A phenylalanine on an exposed strand, flanked by a tryptophan and a methionine, formed the centre of the modelled site on the target, a phage ABA sandwich domain-containing protein from Paenibacillus. The binder was an 87-residue minibinder. All structures and changes in binding described here were predicted by computation rather than observed in experiments.

Target sequence: MTQVQTMTNPELNRALAVLMGWKAGGDPNKKRDFVWWIDENRFRMPEKWDPCTDPAASLEVEKAAIAKDKTAYIKNLMYVCWRGDYLDYYNLNDDEWVLLSAISDLLTASPRERAEAAYITLLGARAHVD

Starting binder sequence: MSDKEFKELSARFLELLDKDDPKDDKELLALGRKLFPYLKALSKEPEPDEFDITGLNPEQRYVFPQVAVVYNGRVLKAEAKEKAKNN

Modelled complex:
């Protein structure tokens, strides 16, 4: 998924908020003029939610992606971290095993890398659910 | 803040917000500065960056997100800029 690599952090953050099912209030093109509605009773400020750089926000989208499709999330994270050169660490046919050294790399993935993997995972699942 | 005062200030805030005239910015920010602490004290939030409006009446629910945007995006920014100039 090379398209996600070219997204800016703000573009990816906004796309993730939409994939999380949050509704925009106000004008989403003016950063300080809108909020994200998590549900009918809770809103949050877009400038304070940054999964691309903030580990806590990154973990939030990671948890959502894992809950949606954990196998896809792990494969997507491997792809993002190694740019598609992950075949030596993982059998792509029906196997769910991975080398311990690969697990170490995934555990140290940056917030941006986790956000990219979550985006790819949620986008595929969102397209299926819609 | 009294119910009457809230209704007067929120009506004025929404009027200025709808007009979107830069001449009104000083007044708009002053209104946001008054309204935000009142509405935030009424809200139930466990985190500084998330606002829970469950306990607010419909008028408060309508105005709070708009006040929050002005306060957090403009009032705090203006205050930080002024503080940096003075330090």
């Amino acid at each position: 998924m090379t398209q996600v690599q070219t997204m800016t952090n703000p573009e990816l953050n906004r796309a993730l908020a939409v994939l999380m099912g949050w509704k925009a209030g106000g004008d989403p093109n003016k950063k300080r003029d809108f909020v994200w509605w998590i549900d009918e009773n809770r809103f949050r400020m877009p400038e304070k939610w940054d999964p691309c750089t903030d580990p806590a926000a990154s973990l939030e989208v990671e948890k959502a992606a894992i809950a949606k499709d954990k196998t896809a999330y792990i494969k997507n994270l491997m792809y993002v971290c190694w740019r598609g050169d992950y075949l030596d660490y993982y059998n792509l046919n029906d196997d769910e095993w991975v080398l311990l050294s690969a697990i170490s790399d995934l555990l140290t993935a940056s917030p941006r890398e986790r956000a990219e993997a979550a985006y790819i995972t949620l986008l595929g699942a969102r397209a299926h659910v819609d | 803040m009294s119910d009457k005062e809230f209704k007067e200030l929120s009506a004025r805030f929404l009027e200025l917000l709808d007009k979107d005239d830069p001449k009104d910015d000083k007044e708009l920010l002053a209104l946001g500065r008054k309204l935000f602490p009142y509405l935030k004290a009424l809200s139930k939030e466990p985190e500084p960056d998330e606002f829970d409006i469950t306990g607010l009446n419909p008028e408060q629910r309508y105005v709070f997100p708009q006040v929050a945007v002005v306060y957090n995006g403009r009032v705090l920014k203006a205050e930080a800029k002024e503080k940096a100039k003075n330090n």

In the starting model, the binder's short strand paired with the target's backbone around Phe43, and its third helix covered that residue's ring. Each step made one substitution in the template, the best design up to that point.

## Step 1: Asp49Glu

Binder Asp49, in the loop before the strand, rested against target Lys48. Lengthening it to glutamate gave a variant that greatly underperformed the template in silico. No reliable binding arrangement emerged. Since the charge was unchanged, the extra length was the likely problem.

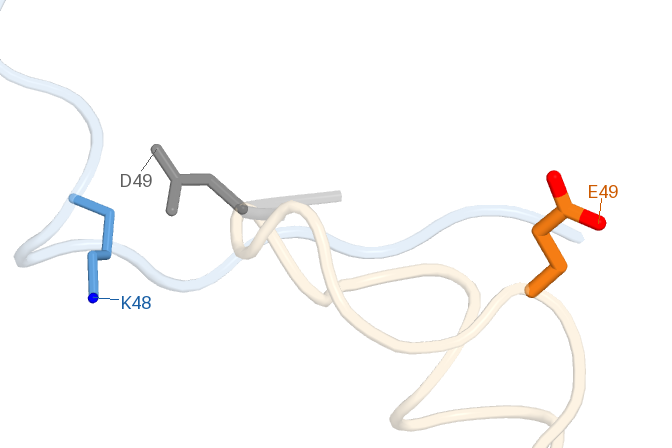
Asp49Glu laid onto the template's pose, with the old side chain gray, the new one orange and target Lys48 blue. These views use one predicted model apiece and draw its polar contacts as dashes; the description keeps to bonds found in a majority of the models.

## Step 2: Phe64Leu

Leucine replaced binder Phe64, which lay against target Phe43 from the third helix. The two designs performed about equally in silico, and Phe64 stayed. Leucine still reached Phe43, suggesting that an aliphatic group could serve here, although the hydrogen bond from binder Arg61 to target Asn41 disappeared.

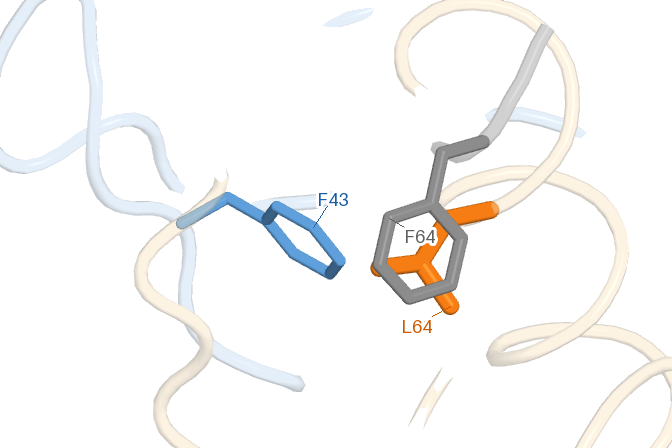
Phe64Leu beside target Phe43.

## Step 3: Ile53Lys

Just past the strand, binder Ile53 nestled among target Trp37, Asn41 and Phe43 and shared a backbone hydrogen bond with Asn41. Lysine here underperformed by a wide margin in silico. The variant could not be placed with confidence, plausibly because burying a charge against aromatic rings is costly.

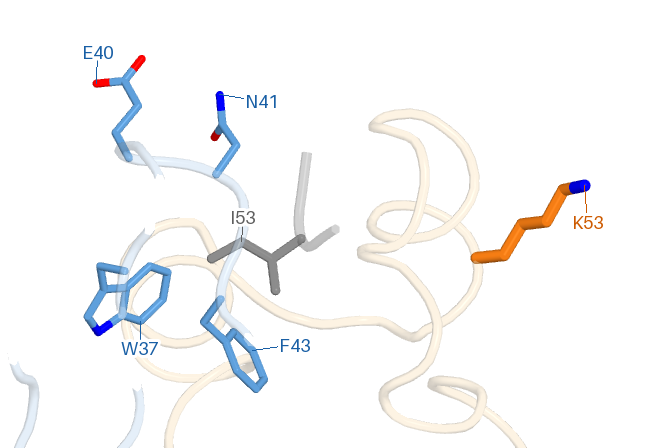
Ile53Lys laid onto the template's pose, with target Trp37, Asn41 and Phe43.

## Step 4: Pro65Phe

Binder Pro65, in the third helix, touched target Trp37 and Phe43 and was changed to phenylalanine. In silico, the variant underperformed the template. Its position on the target was uncertain; a space suited to compact proline may have been too small for a phenyl ring.

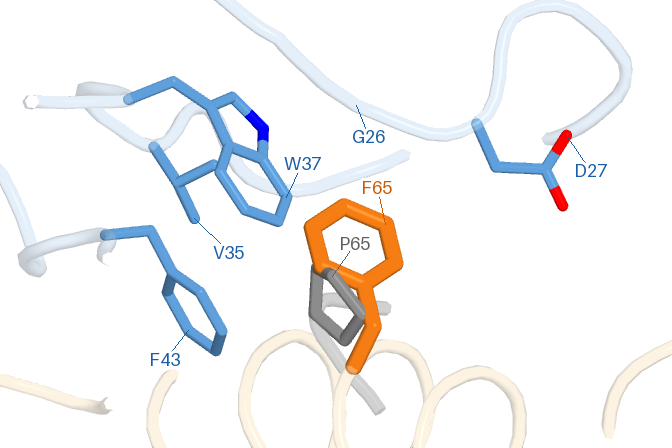
Pro65Phe with target Val35, Trp37 and Phe43.

## Step 5: Asp52Glu

On the binder's strand, Asp52 lay alongside target Arg42. Substituting glutamate made the design underperform severely in silico. No dependable complex was predicted, which suggested that negative charge alone was not enough at this position.

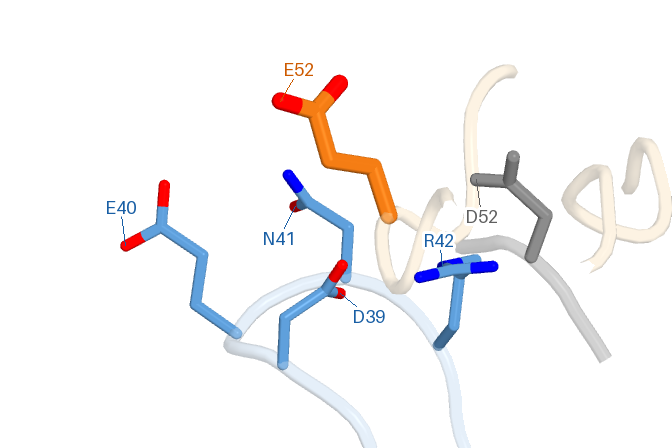
Asp52Glu laid onto the template's pose, near target Glu40, Asn41 and Arg42.

## Step 6: Asp52His

The same binder aspartate beside target Arg42 was next exchanged for histidine. This variant underperformed in silico, and its binding mode was unresolved. A bulkier, mostly neutral ring was probably a poorer neighbour for the arginine.

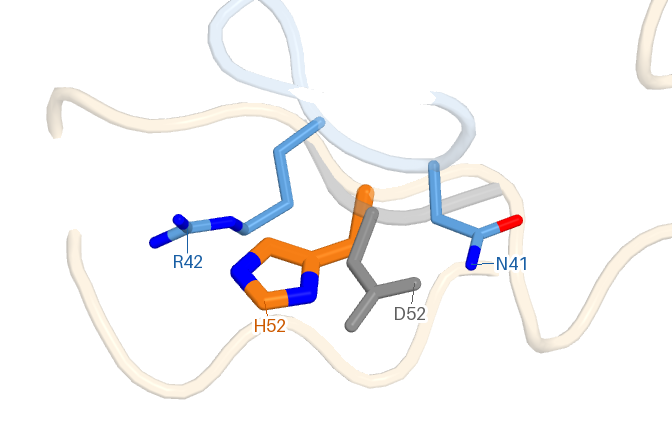
Asp52His next to target Asn41 and Arg42.

## Step 7: Ile53Tyr

Tyrosine took the place of binder Ile53 against target Trp37, Asn41 and Phe43. The template far outperformed this variant in silico. No trustworthy placement was found. Taken with the lysine result, this implied a preference for a compact, nonpolar side chain.

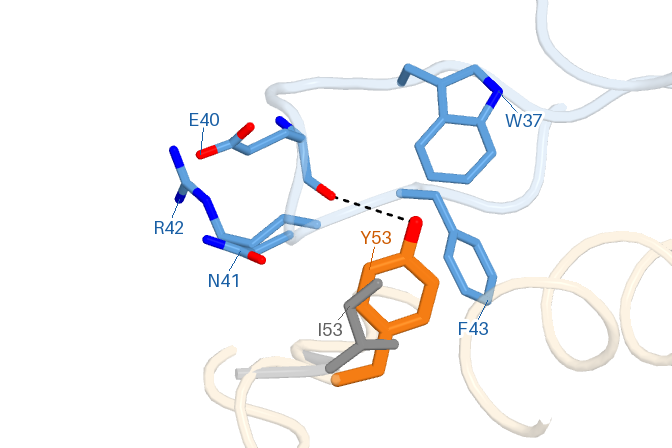
Ile53Tyr among target Trp37, Asn41 and Phe43.

## Step 8: Val69Ala

Binder Val69, on the third helix, contacted target Arg32, Asp33 and Met45. Trimmed to alanine, it gave a design that outperformed the template in silico and replaced it. Ala69 only grazed Arg32 and Met45, but binder Asp25 gained a salt bridge to target Arg32, and binder Asp49 a backbone hydrogen bond to target Met45. The smaller, helix-favoring residue may have let the binder settle closer and extend its strand pairing.

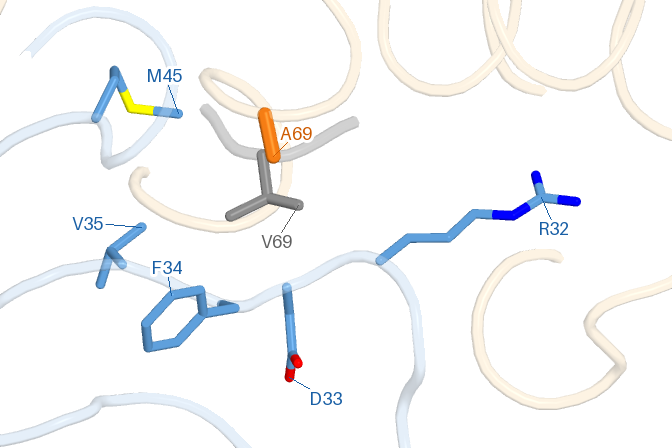
Val69Ala with target Arg32, Asp33, Phe34 and Met45.

## Step 9: Asn72Tyr

One helical turn further on, binder Asn72 only brushed target Met45, Glu47 and Lys48. With tyrosine there, the design greatly outperformed the template in silico, and Val69Ala+Asn72Tyr was carried forward.

Tyr72 lay against Met45 and Lys48, its broad ring probably covering nonpolar surface that asparagine could scarcely reach. Binder Ala69 also met target Phe34, and binder Arg74 formed a salt bridge with target Asp33. These gains apparently outweighed the contacts that binder Leu17, Asp20 and Asp25 lost with target Arg32.

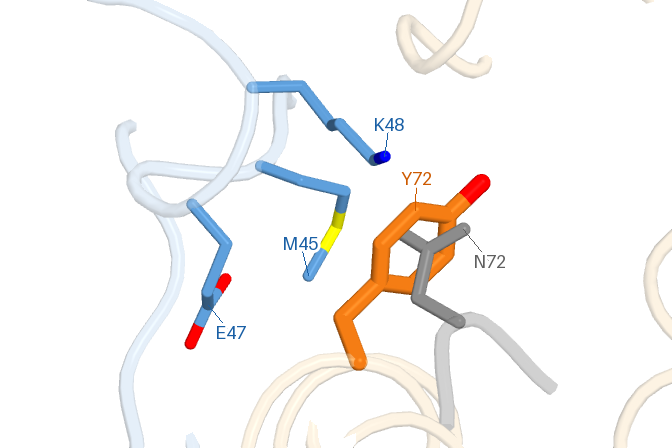
Asn72Tyr beside target Met45, Glu47 and Lys48.

## Step 10: Asp18Asn

Binder Asp18, in the first helix, had no consistent contact with the target. Neutralizing it to asparagine left performance essentially unchanged in silico, and the template was kept. Asn18 only skimmed target Pro28, consistent with a peripheral position.

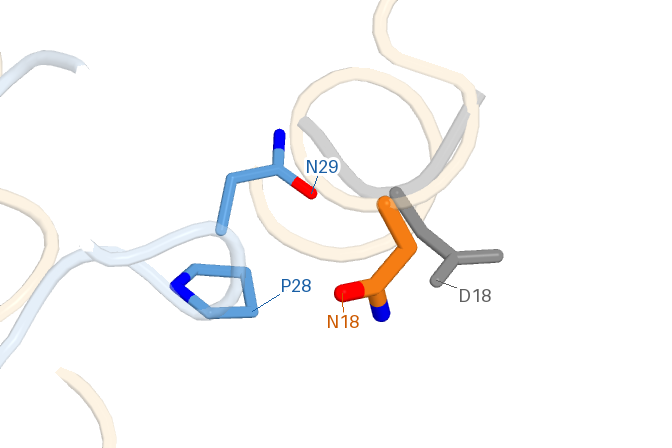
Asp18Asn near target Pro28 and Asn29.

## Step 11: Gly73Tyr

Tyrosine was substituted for binder Gly73, a third-helix residue just within reach of target Glu47. The result underperformed in silico, even though the ring contacted target Asp33 and Glu47. Shielding these acidic groups from water may have cost more than the contact returned.

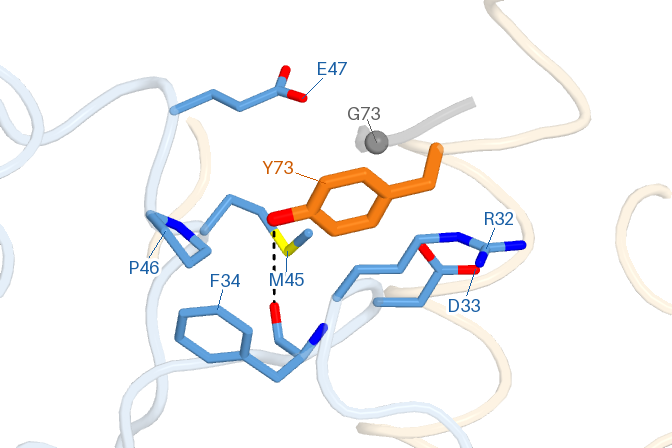
Gly73Tyr with target Asp33, Met45 and Glu47.

## Step 12: Pro46Trp

Binder Pro46, a loop residue in glancing contact with target Arg42, became tryptophan. In silico the variant roughly matched the template and was not adopted. The large ring found no lasting partner on the target, and binder Arg61 lost its hydrogen bond to target Asn41.

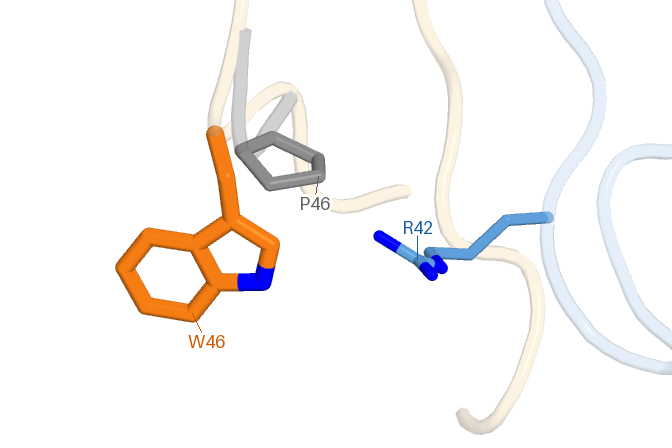
Pro46Trp near target Arg42.

## Step 13: Asp49Gln

Binder Asp49 now bonded to the backbone of target Met45 as well as touching Lys48. Its glutamine variant underperformed in silico. Gln49 kept both interactions and added packing against Met45, so the contacts did not explain the decline, though it echoed the result with the similarly long glutamate.

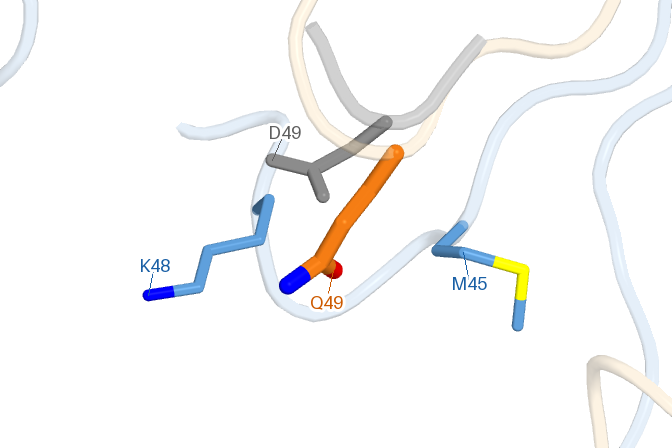
Asp49Gln beside target Met45 and Lys48.

## Step 14: Thr54Ser

Binder Thr54, in the loop after the strand, lightly touched target Asn41 and was reduced to serine. Neither design clearly outperformed the other in silico, so threonine remained. Serine sat more closely against Asn41, but the methyl group seemed to matter little.

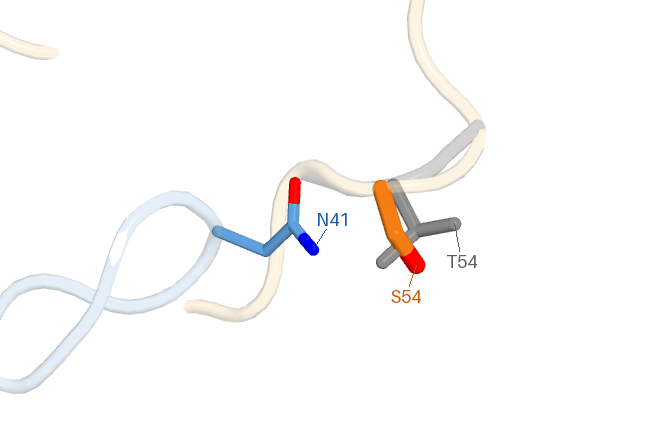
Thr54Ser next to target Asn41.

## Step 15: Asp52Ser

Serine replaced binder Asp52, the strand residue against target Arg42. The template outperformed this variant in silico. Ser52 hardly reached target Asn41 or Arg42, and the hydrogen bonds from binder Asp49 to target Met45 and binder Arg61 to target Asn41 were lost. Together with glutamate and histidine, this suggested that aspartate's length and charge both mattered.

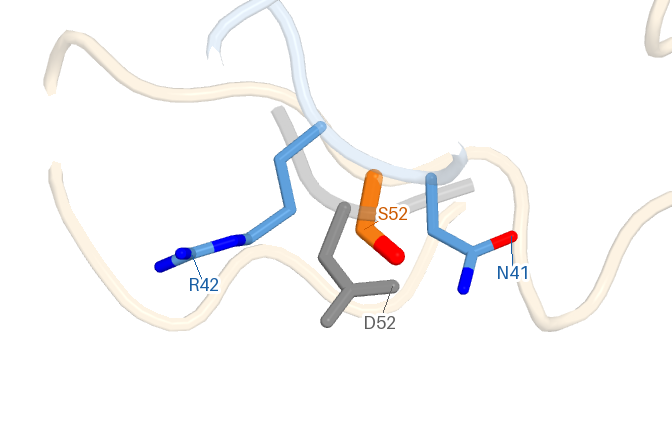
Asp52Ser with target Asn41 and Arg42.

## Step 16: Glu50Phe

On the binder's strand, Glu50 lay against target Ile38 and Arg44 and formed salt bridges with Arg42 and Arg44. Phenylalanine in its place underperformed in silico. The ring preserved the packing, but the salt bridges vanished, as did the backbone bond between binder Asp49 and target Met45. Lost charge pairing was the likeliest cause.

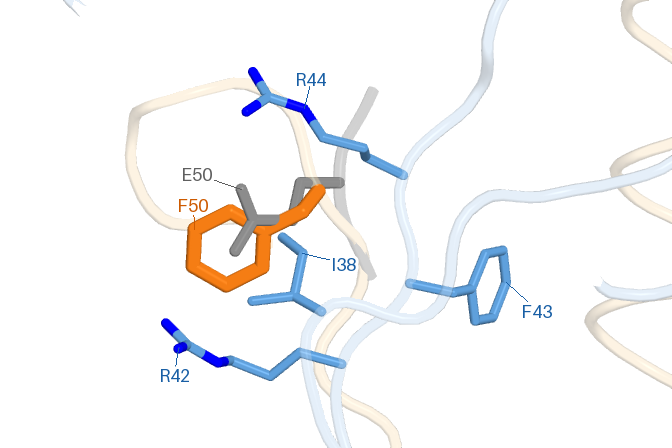
Glu50Phe among target Ile38, Arg42 and Arg44.

## Step 17: Asp49Gly

Glycine removed the side chain of binder Asp49, a residue that touched target Lys48 and bonded to the backbone of Met45. This design outperformed the template in silico and succeeded it. Gly49 gave up the Lys48 contact but kept the hydrogen bond. Because both longer residues had fared worse, reduced crowding or greater backbone freedom probably eased entry into the strand.

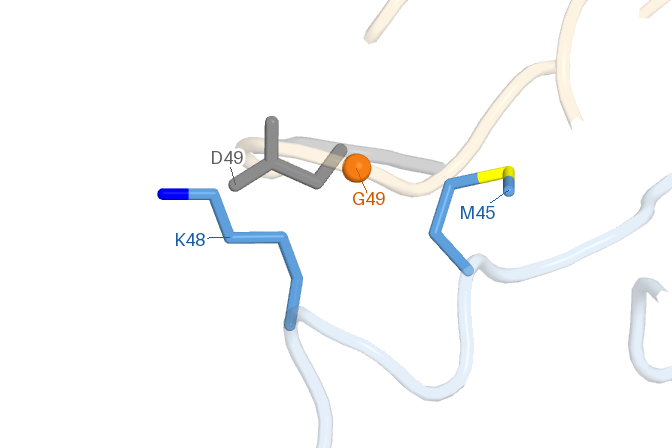
Asp49Gly beside target Met45 and Lys48.

## The resulting design

The best design was Asp49Gly+Val69Ala+Asn72Tyr, which far outperformed the starting binder in silico and had a confidently predicted interface.

Final binder sequence: MSDKEFKELSARFLELLDKDDPKDDKELLALGRKLFPYLKALSKEPEPGEFDITGLNPEQRYVFPQVAAVYYGRVLKAEAKEKAKNN

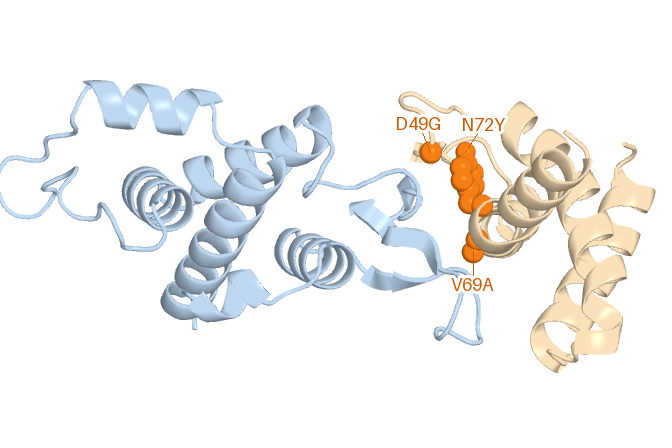
The whole final complex, with the target pale blue, the binder pale orange and the side chains that differ from the start as orange spheres.

## What the target favored

The predictions favored a binder whose positions 49, 51 and 53 paired with the backbone of target Met45, Phe43 and Asn41. Along this stretch, glycine did best at 49, while the acidic Glu50 and Asp52 suited the target's arginines. Binder Phe51, Ile53, Pro65, Ala68 and either phenylalanine or leucine at 64 gave target Phe43 a nonpolar cover. Further along the third helix, the models preferred a small residue at 69 and tyrosine at 72, over target Met45 and Lys48.

The predictions argued against longer side chains at binder position 49, loss of the acid at 50, replacement of aspartate at 52, lysine or tyrosine at 53, and bulky rings at 65 or 73.